# Shaping a minibinder for the ATP synthase epsilon chain

Our target was the epsilon chain of the chloroplastic ATP synthase from Prototheca.

Target sequence: MIIMTIIIKILTLSGFFYQNKAKKIILPTTTGYISILENYTSFMTALDIGILSIFSEEEIYSYIIFGGFAIIKQNNVNILTNIVEVSNKLDISQYNLEFQKAKSILESAETEKQRINAIFQYKLAKARYESIQK

The site spread across strands and loops, with a helix alongside. Facing it was an 87-residue binder with three helices.

Starting binder: SRNQRQLLKNFIQYAKFQERLKNSKHPKAPAVLKALEAALKEFMDEVEYYQSPEAGLSEEERKQKIREALEKFIRKMDELEEGFDNS

Predicted complex (target, then binder):
């Protein structure tokens, strides 16, 4: 059967490899989340810390990624990221605590260096917490 | 970690420079943008190859080749940005 689908490949710098077919992919770009469907225009973008969502025919896979790059071309989505993390629902209370702490630290940051560090930790903690709310 | 933050800074550097080039009226901006995107494509192609069975690399060789490819990409991006800023 010829299905107009997206082929997604995910690589990490440490050797993780994932490939699958998808109907839709949601990317955490530096300017926001975007949805990639079949026949999306070709482009290249950097990725932020966030949730990479892959809508296969039967399941939705969610991965926390720690930034990266994506190249979209001819129904192929090639992602290079540093770390891929899968959330564990047993950690929900810890993720919530870490998210609230990171939010508080960001709100109280006084210097540019403190703010930069706090934003990184906030984005990561937020992604972990949100990944288990689905 | 500190290494994860440094890599994220490099990803953000690419995004900010790409946006600057897309929005620039400088006559060299389109050529620089093409070179930047070509450098990223080359880097991602290299990583995919080095991690493939066809490369025939050991785990240590693969890590070293990927590190070298990353350093090369960062150097190309820095050179393009410096050259654009000086033009």
């Amino acid at each position: 059967m010829i299905i107009m689908t997206i082929i997604i490949k995910i690589l990490t710098l440490s050797g993780f490899f994932y490939q699958n077919k998808a109907k839709k992919i949601i990317l955490p770009t530096t300017t926001g989340y975007i949805s990639i469907l079949e026949n999306y225009t070709s482009f290249m973008t950097a990725l932020d810390i966030g949730i990479l969502s892959i809508f296969s025919e039967e399941e939705i896979y969610s991965y926390i990624i720690f930034g990266g790059f994506a190249i979209i071309k001819q129904n192929n989505v090639n992602i290079l990221t540093n770390i891929v993390e899968v959330s564990n629902k047993l950690d929900i209370s810890q993720y919530n605590l870490e998210f609230q702490k990171a939010k508080s630290i960001l709100e109280s940051a006084e210097t540019e260096k403190q703010r930069i560090n706090a934003i990184f930790q906030y984005k990561l903690a937020k992604a972990r917490y949100e990944s288990i709310q689905k | 970690s500190r290494n994860q933050r440094q890599l994220l800074k490099n990803f953000i550097q690419y995004a900010k420079f790409q946006e600057r080039l897309k929005n620039s009226k400088h006559p060299k901006a389109p050529a620089v943008l093409k070179a930047l995107e070509a450098a990223l494509k080359e880097f991602m192609d290299e990583v995919e190859y080095y991690q493939s069975p066809e490369a025939g690399l050991s785990e240590e060789e693969r890590k070293q080749k990927i590190r070298e490819a990353l350093e090369k990409f960062i150097r190309k991006m820095d050179e393009l940005e410096e050259g654009f800023d000086n033009s």

The strands presented the target's L11, M44, F69, I71 and L80, the loops its L13, D48, G67 and N82, and the helix its N117 and F120. All structures, and every gain, loss or tie in binding, were computed rather than measured. Each variant was compared with the parent sequence, meaning the best design up to that point. Changes always refer to the binder.

## 1. R5Q and V47K

R5, in helix 1, only grazed the target's N117, while V47, in helix 2, rested on its L80. Introducing R5Q and V47K gave a steep decline in predicted binding, and we kept the starting sequence. No reliable bound structure emerged. A charged lysine probably suited the greasy surface poorly, although R5Q may have contributed.

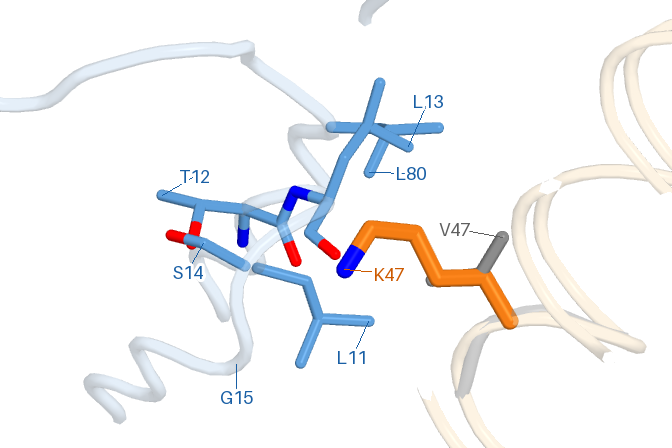
V47K, overlaid on the parent's pose near target L11, L13 and L80, with the old side chain gray, the new one orange and target residues blue. Each close-up shows one of several predicted models, with close polar atoms joined by dashes; a bond that most other predictions lack is treated as absent in the text.

## 2. Q18N and E37N

Q18, in helix 1, hydrogen-bonded to the backbone of target M44, and E37, in helix 2, lay against that same residue. Once Q18N and E37N were made, the modelled interaction was severely undermined, so both were dropped. The binder could not be placed with confidence. Asparagine is shorter than either original and may have fallen short of the target.

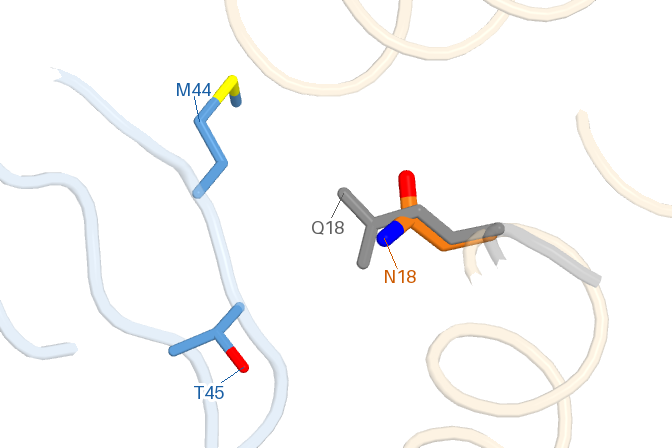
Q18N, overlaid on the parent's pose beside target M44 and T45.

## 3. F11I

F11, in helix 1, covered the target's G67, G68 and F69. Variant F11I behaved as a much improved binder in the prediction and became the parent sequence. Isoleucine touched the same residues, and binder Q51 gained a hydrogen bond to the backbone of target G15. Glycines leave their backbone exposed, and isoleucine perhaps fitted it more snugly, but the contacts hardly explained so large a gain.

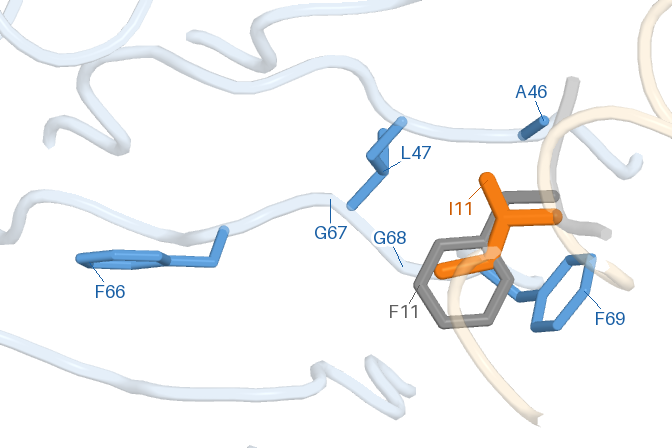
F11I against target G67, G68 and F69.

## 4. I11L

Next came I11L, replacing the isoleucine on that same patch with its isomer. The model reported badly impaired binding, and isoleucine stayed. There was no dependable pose to inspect. Since these side chains are similarly sized and similarly hydrophobic, I would infer that shape mattered here.

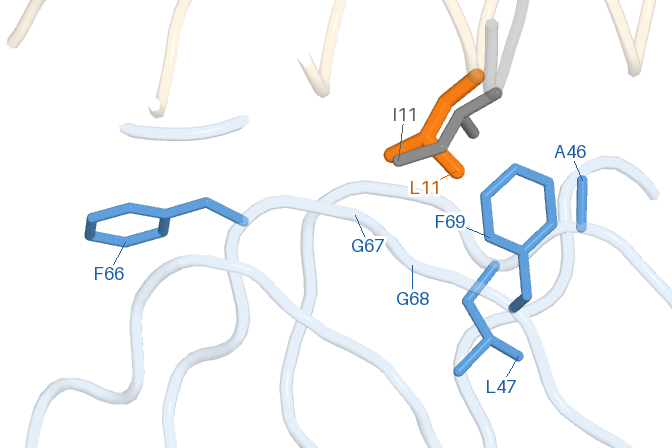
I11L beside target G67, G68 and F69.

## 5. V47D and F73N

V47 touched the target's L13 and L80, and F73, in helix 3, leaned on its F69. Following V47D and F73N, predicted binding was sharply reduced, and neither was retained. The model found no convincing arrangement. Both changes put polar groups against hydrophobic partners, where shedding water is costly, so either could have been responsible.

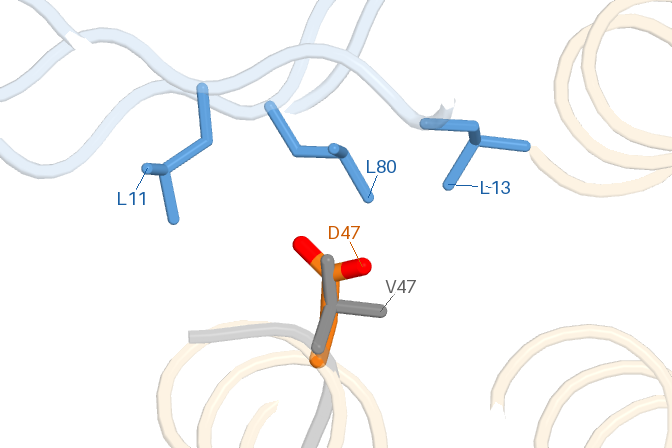
V47D, overlaid on the parent's pose near target L11, L13 and L80.

## 6. I66T

I66, in helix 3, sat against target L13. I66T rendered the binder neither clearly more nor less potent in the prediction, and the parent sequence stood. Threonine, also branched near the backbone, kept that contact. Binder V47 lost touch with target L13, and binder Q51 lost its bond to target G15, suggesting that neither interaction was essential.

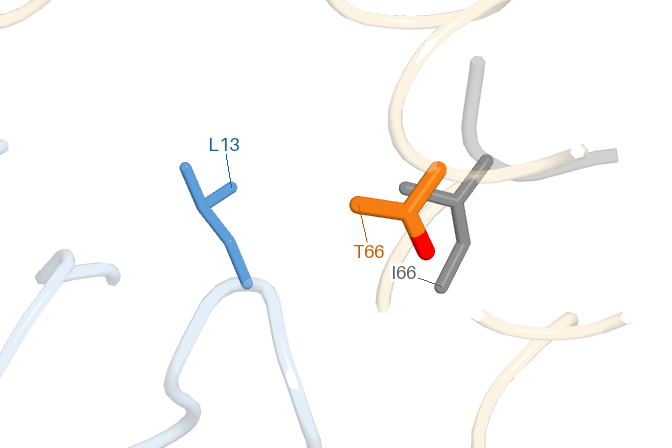
I66T next to target L13.

## 7. N3L

N3, in a loop at the binder's beginning, just brushed target L13. Introducing N3L gave no real shift in predicted binding, so we left it behind. Leucine did settle against target L13, while the bond from binder Q51 to target G15 disappeared. Extra hydrophobic contact at this edge apparently offered little.

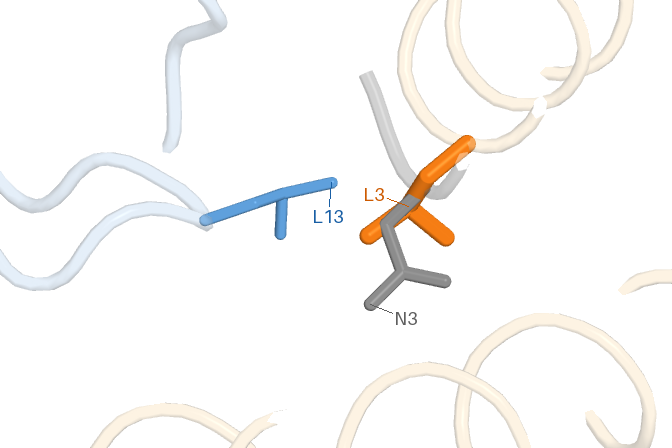
N3L next to target L13.

## 8. I11Y and F43Y

I11 lay over the target's G67, G68 and F69, and F43, in helix 2, met its L80. Once I11Y and F43Y were made, the modelled interaction was strengthened, giving us a new parent sequence.

Y11 covered the same patch, while Y43 reached target F69 as well as L80. Binder R5 gained a hydrogen bond to target N117 and binder L8 met target I49, though binder Q51 lost its bond to target G15. Tyrosine's broad ring and polar tip may suit partly exposed surfaces, but neither change could claim the credit alone.

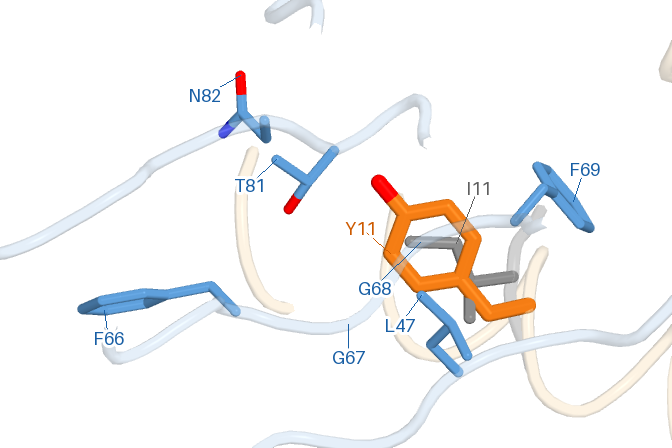
I11Y among target G67, G68, F69 and N82.

## 9. L8E and Q51F

L8, in helix 1, contacted the target's I49 and F120. Q51, in helix 2, hydrogen-bonded to the backbone of target T12 and touched G15. Variant L8E with Q51F behaved as a compromised binder in the model and was set aside.

E8 kept only target F120. F51 spread across the target's L11, L13, S14 and G15, but could not make the hydrogen bond. That loss may have hurt, as might placing glutamate near the target's acidic D48.

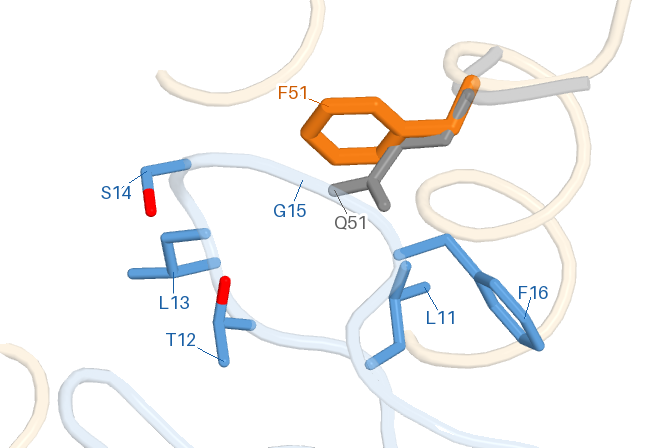
Q51F along the target stretch from L11 to F16.

## 10. I66L

In this parent sequence, I66 barely reached target L13. For I66L, the model reported essentially unaltered binding, and we kept isoleucine. Leucine made equally little contact. Binder Q51 regained its bond to target G15, while binder Y43 left target F69. Together with the threonine result, this suggested a tolerant, peripheral position.

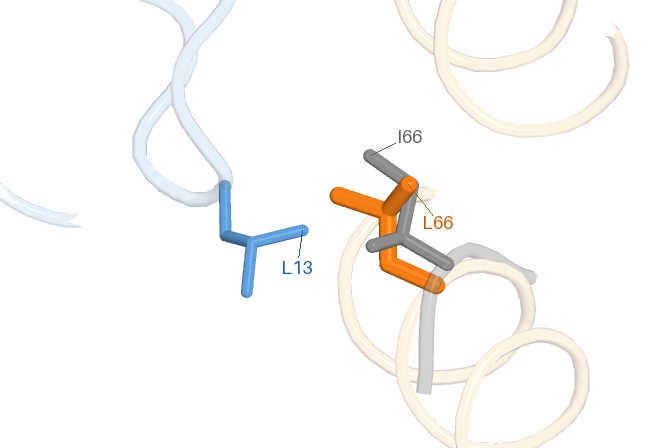
I66L near target L13.

## 11. Y43K and M44W

Binder Y43 touched the target's F69 and L80, while binder M44 nestled among its F69, I71, N78, I79 and L80. Following Y43K and M44W, predicted binding was reduced, and the parent sequence remained.

K43 held only target L80. W44 reached the target's K9 and L11 but gave up F69. Both positions had therefore left that aromatic ring, a plausible cost that I cannot divide between them.

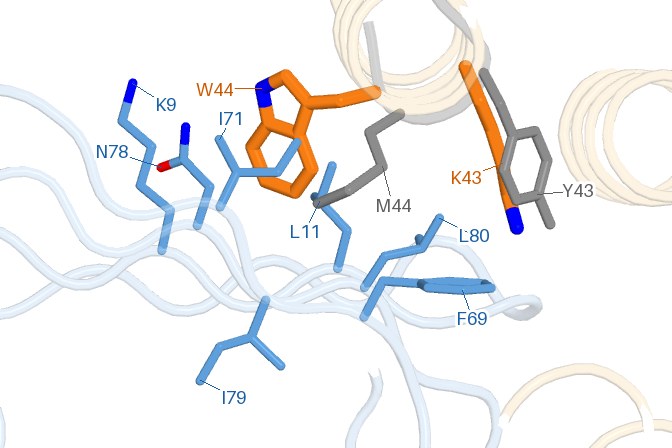
M44W and Y43K near target F69, I71 and L80.

## 12. Q4P and L8H

Q4, early in helix 1, touched the target's F66, I83 and F120, and L8 its I49 and F120. Q4P and L8H rendered the binder more potent in the prediction, and both were carried forward.

P4 retained target I83 and F120. H8 kept leucine's partners and added a hydrogen bond to target D48. Binder Y11 also hydrogen-bonded to target N82, and binder R5 settled on target F120. Proline is often comfortable in a helix's first turn, and histidine can both pack and donate a hydrogen bond, so either may have helped.

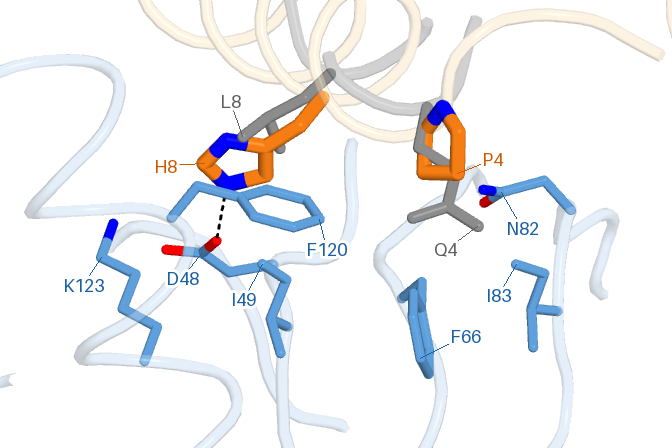
Q4P and L8H near target D48, I49, I83 and F120.

## 13. I12T and V47F

I12, in helix 1, skimmed the target's T30 and D48, while V47 rested on its L80. Introducing I12T and V47F gave a decline in predicted binding, and we took neither.

T12 made no lasting contact. F47 extended to the target's L11, T12 and L13, yet binder Y11 lost its hold on target N82. The bulky ring may have nudged the binder out of position, though it was not tested alone.

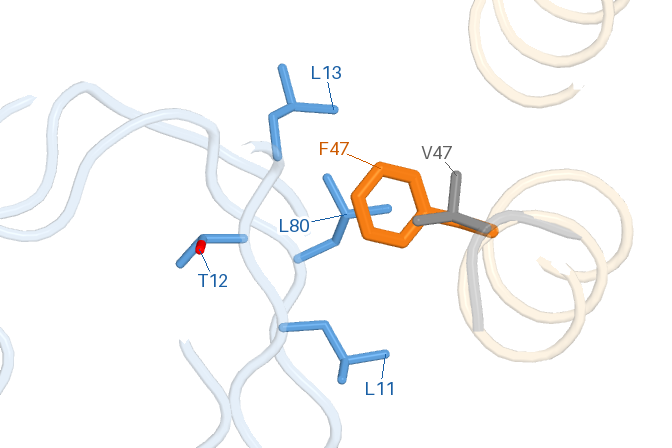
V47F against target L11, T12, L13 and L80.

## 14. E37I and Q51M

E37 lay against target M44, and Q51 touched target G15 while bonding to the backbone of target T12. Once E37I and Q51M were made, the modelled interaction was greatly undermined, and the pair was discarded.

Both new residues kept the packing, but the hydrogen bond vanished, as it had with phenylalanine. Binder L40 also left target M44. Losing the polar anchor was a likely contributor, although E37I could have shared the blame.

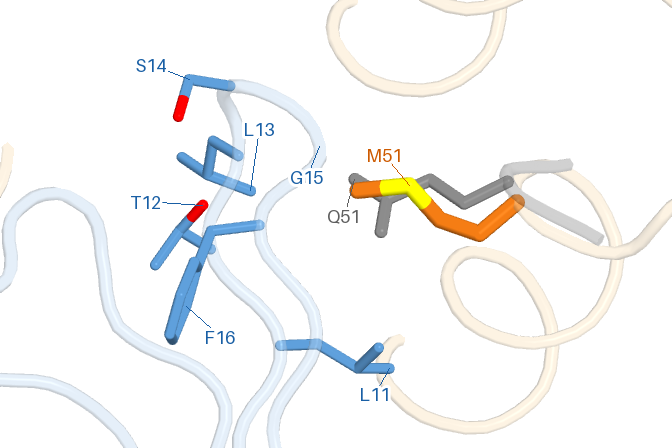
Q51M near target T12 and G15.

## 15. R5L and L7I

In helix 1, R5 rested on target F120, and L7 on target L13 and N82. Variant R5L with L7I behaved much like the parent sequence in the prediction and was not adopted. L5 touched the target's N117 and F120, while I7 kept only its N82. Arginine's charge seemed dispensable, unless opposing effects cancelled.

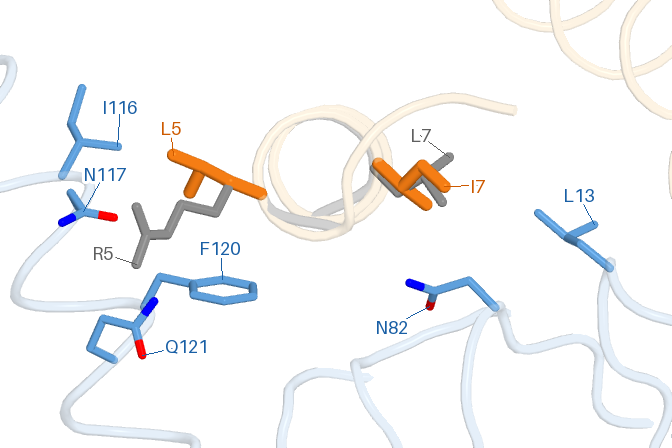
R5L and L7I near target L13, N82, N117 and F120.

## 16. Y11L

Y11 covered the target's G67, G68 and F69, and both touched and hydrogen-bonded to its N82. For Y11L, the model reported heavily impaired binding, so tyrosine stayed.

Leucine kept the glycine patch and F69 and added target A46, but lost N82. That missing bond was probably only part of the story, because leucine had also fared far worse than isoleucine, which lacks a hydroxyl too.

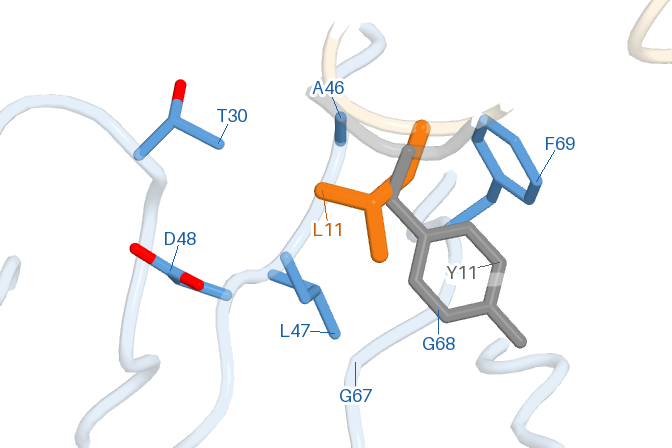
Y11L near target A46, G67, G68 and F69.

## What this target wants

The best design came from variant 12. It carried Q4P, L8H, F11Y and F43Y, and was predicted to bind far better than the starting sequence, with a confidently modelled interface.

Final binder: SRNPRQLHKNYIQYAKFQERLKNSKHPKAPAVLKALEAALKEYMDEVEYYQSPEAGLSEEERKQKIREALEKFIRKMDELEEGFDNS

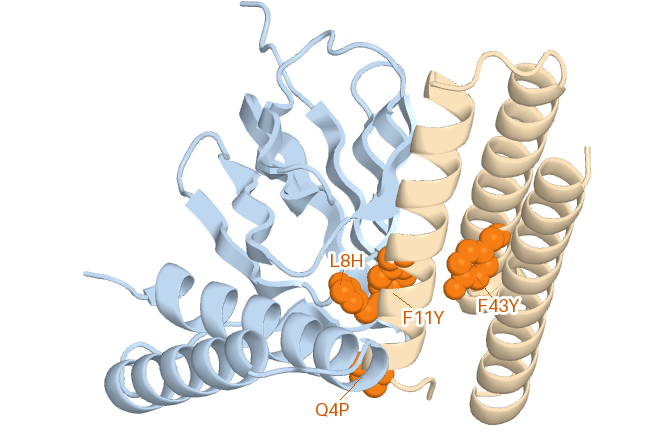
The final complex, with the target pale blue, the binder pale orange and side chains differing from the start as orange spheres.

The clearest lesson concerned binder position 11, over the target's G67, G68 and F69. There the predictions favored isoleucine over phenylalanine, favored tyrosine when accompanied by Y43, and strongly disfavored leucine.

The remaining preferences came from paired changes and were less certain. The predictions favored hydrophobic cover of target F69 and L80, supplied by binder Y43, M44, V47 and F73, with no charge or large ring at position 47. They favored binder P4 together with H8 near target F120 and D48, and glutamines at binder positions 18 and 51 to reach the target's backbone. Binder positions 3 and 66 offered little to gain. Above all, the predictions argued against trading those polar anchors or well-fitted side chains simply for more contact.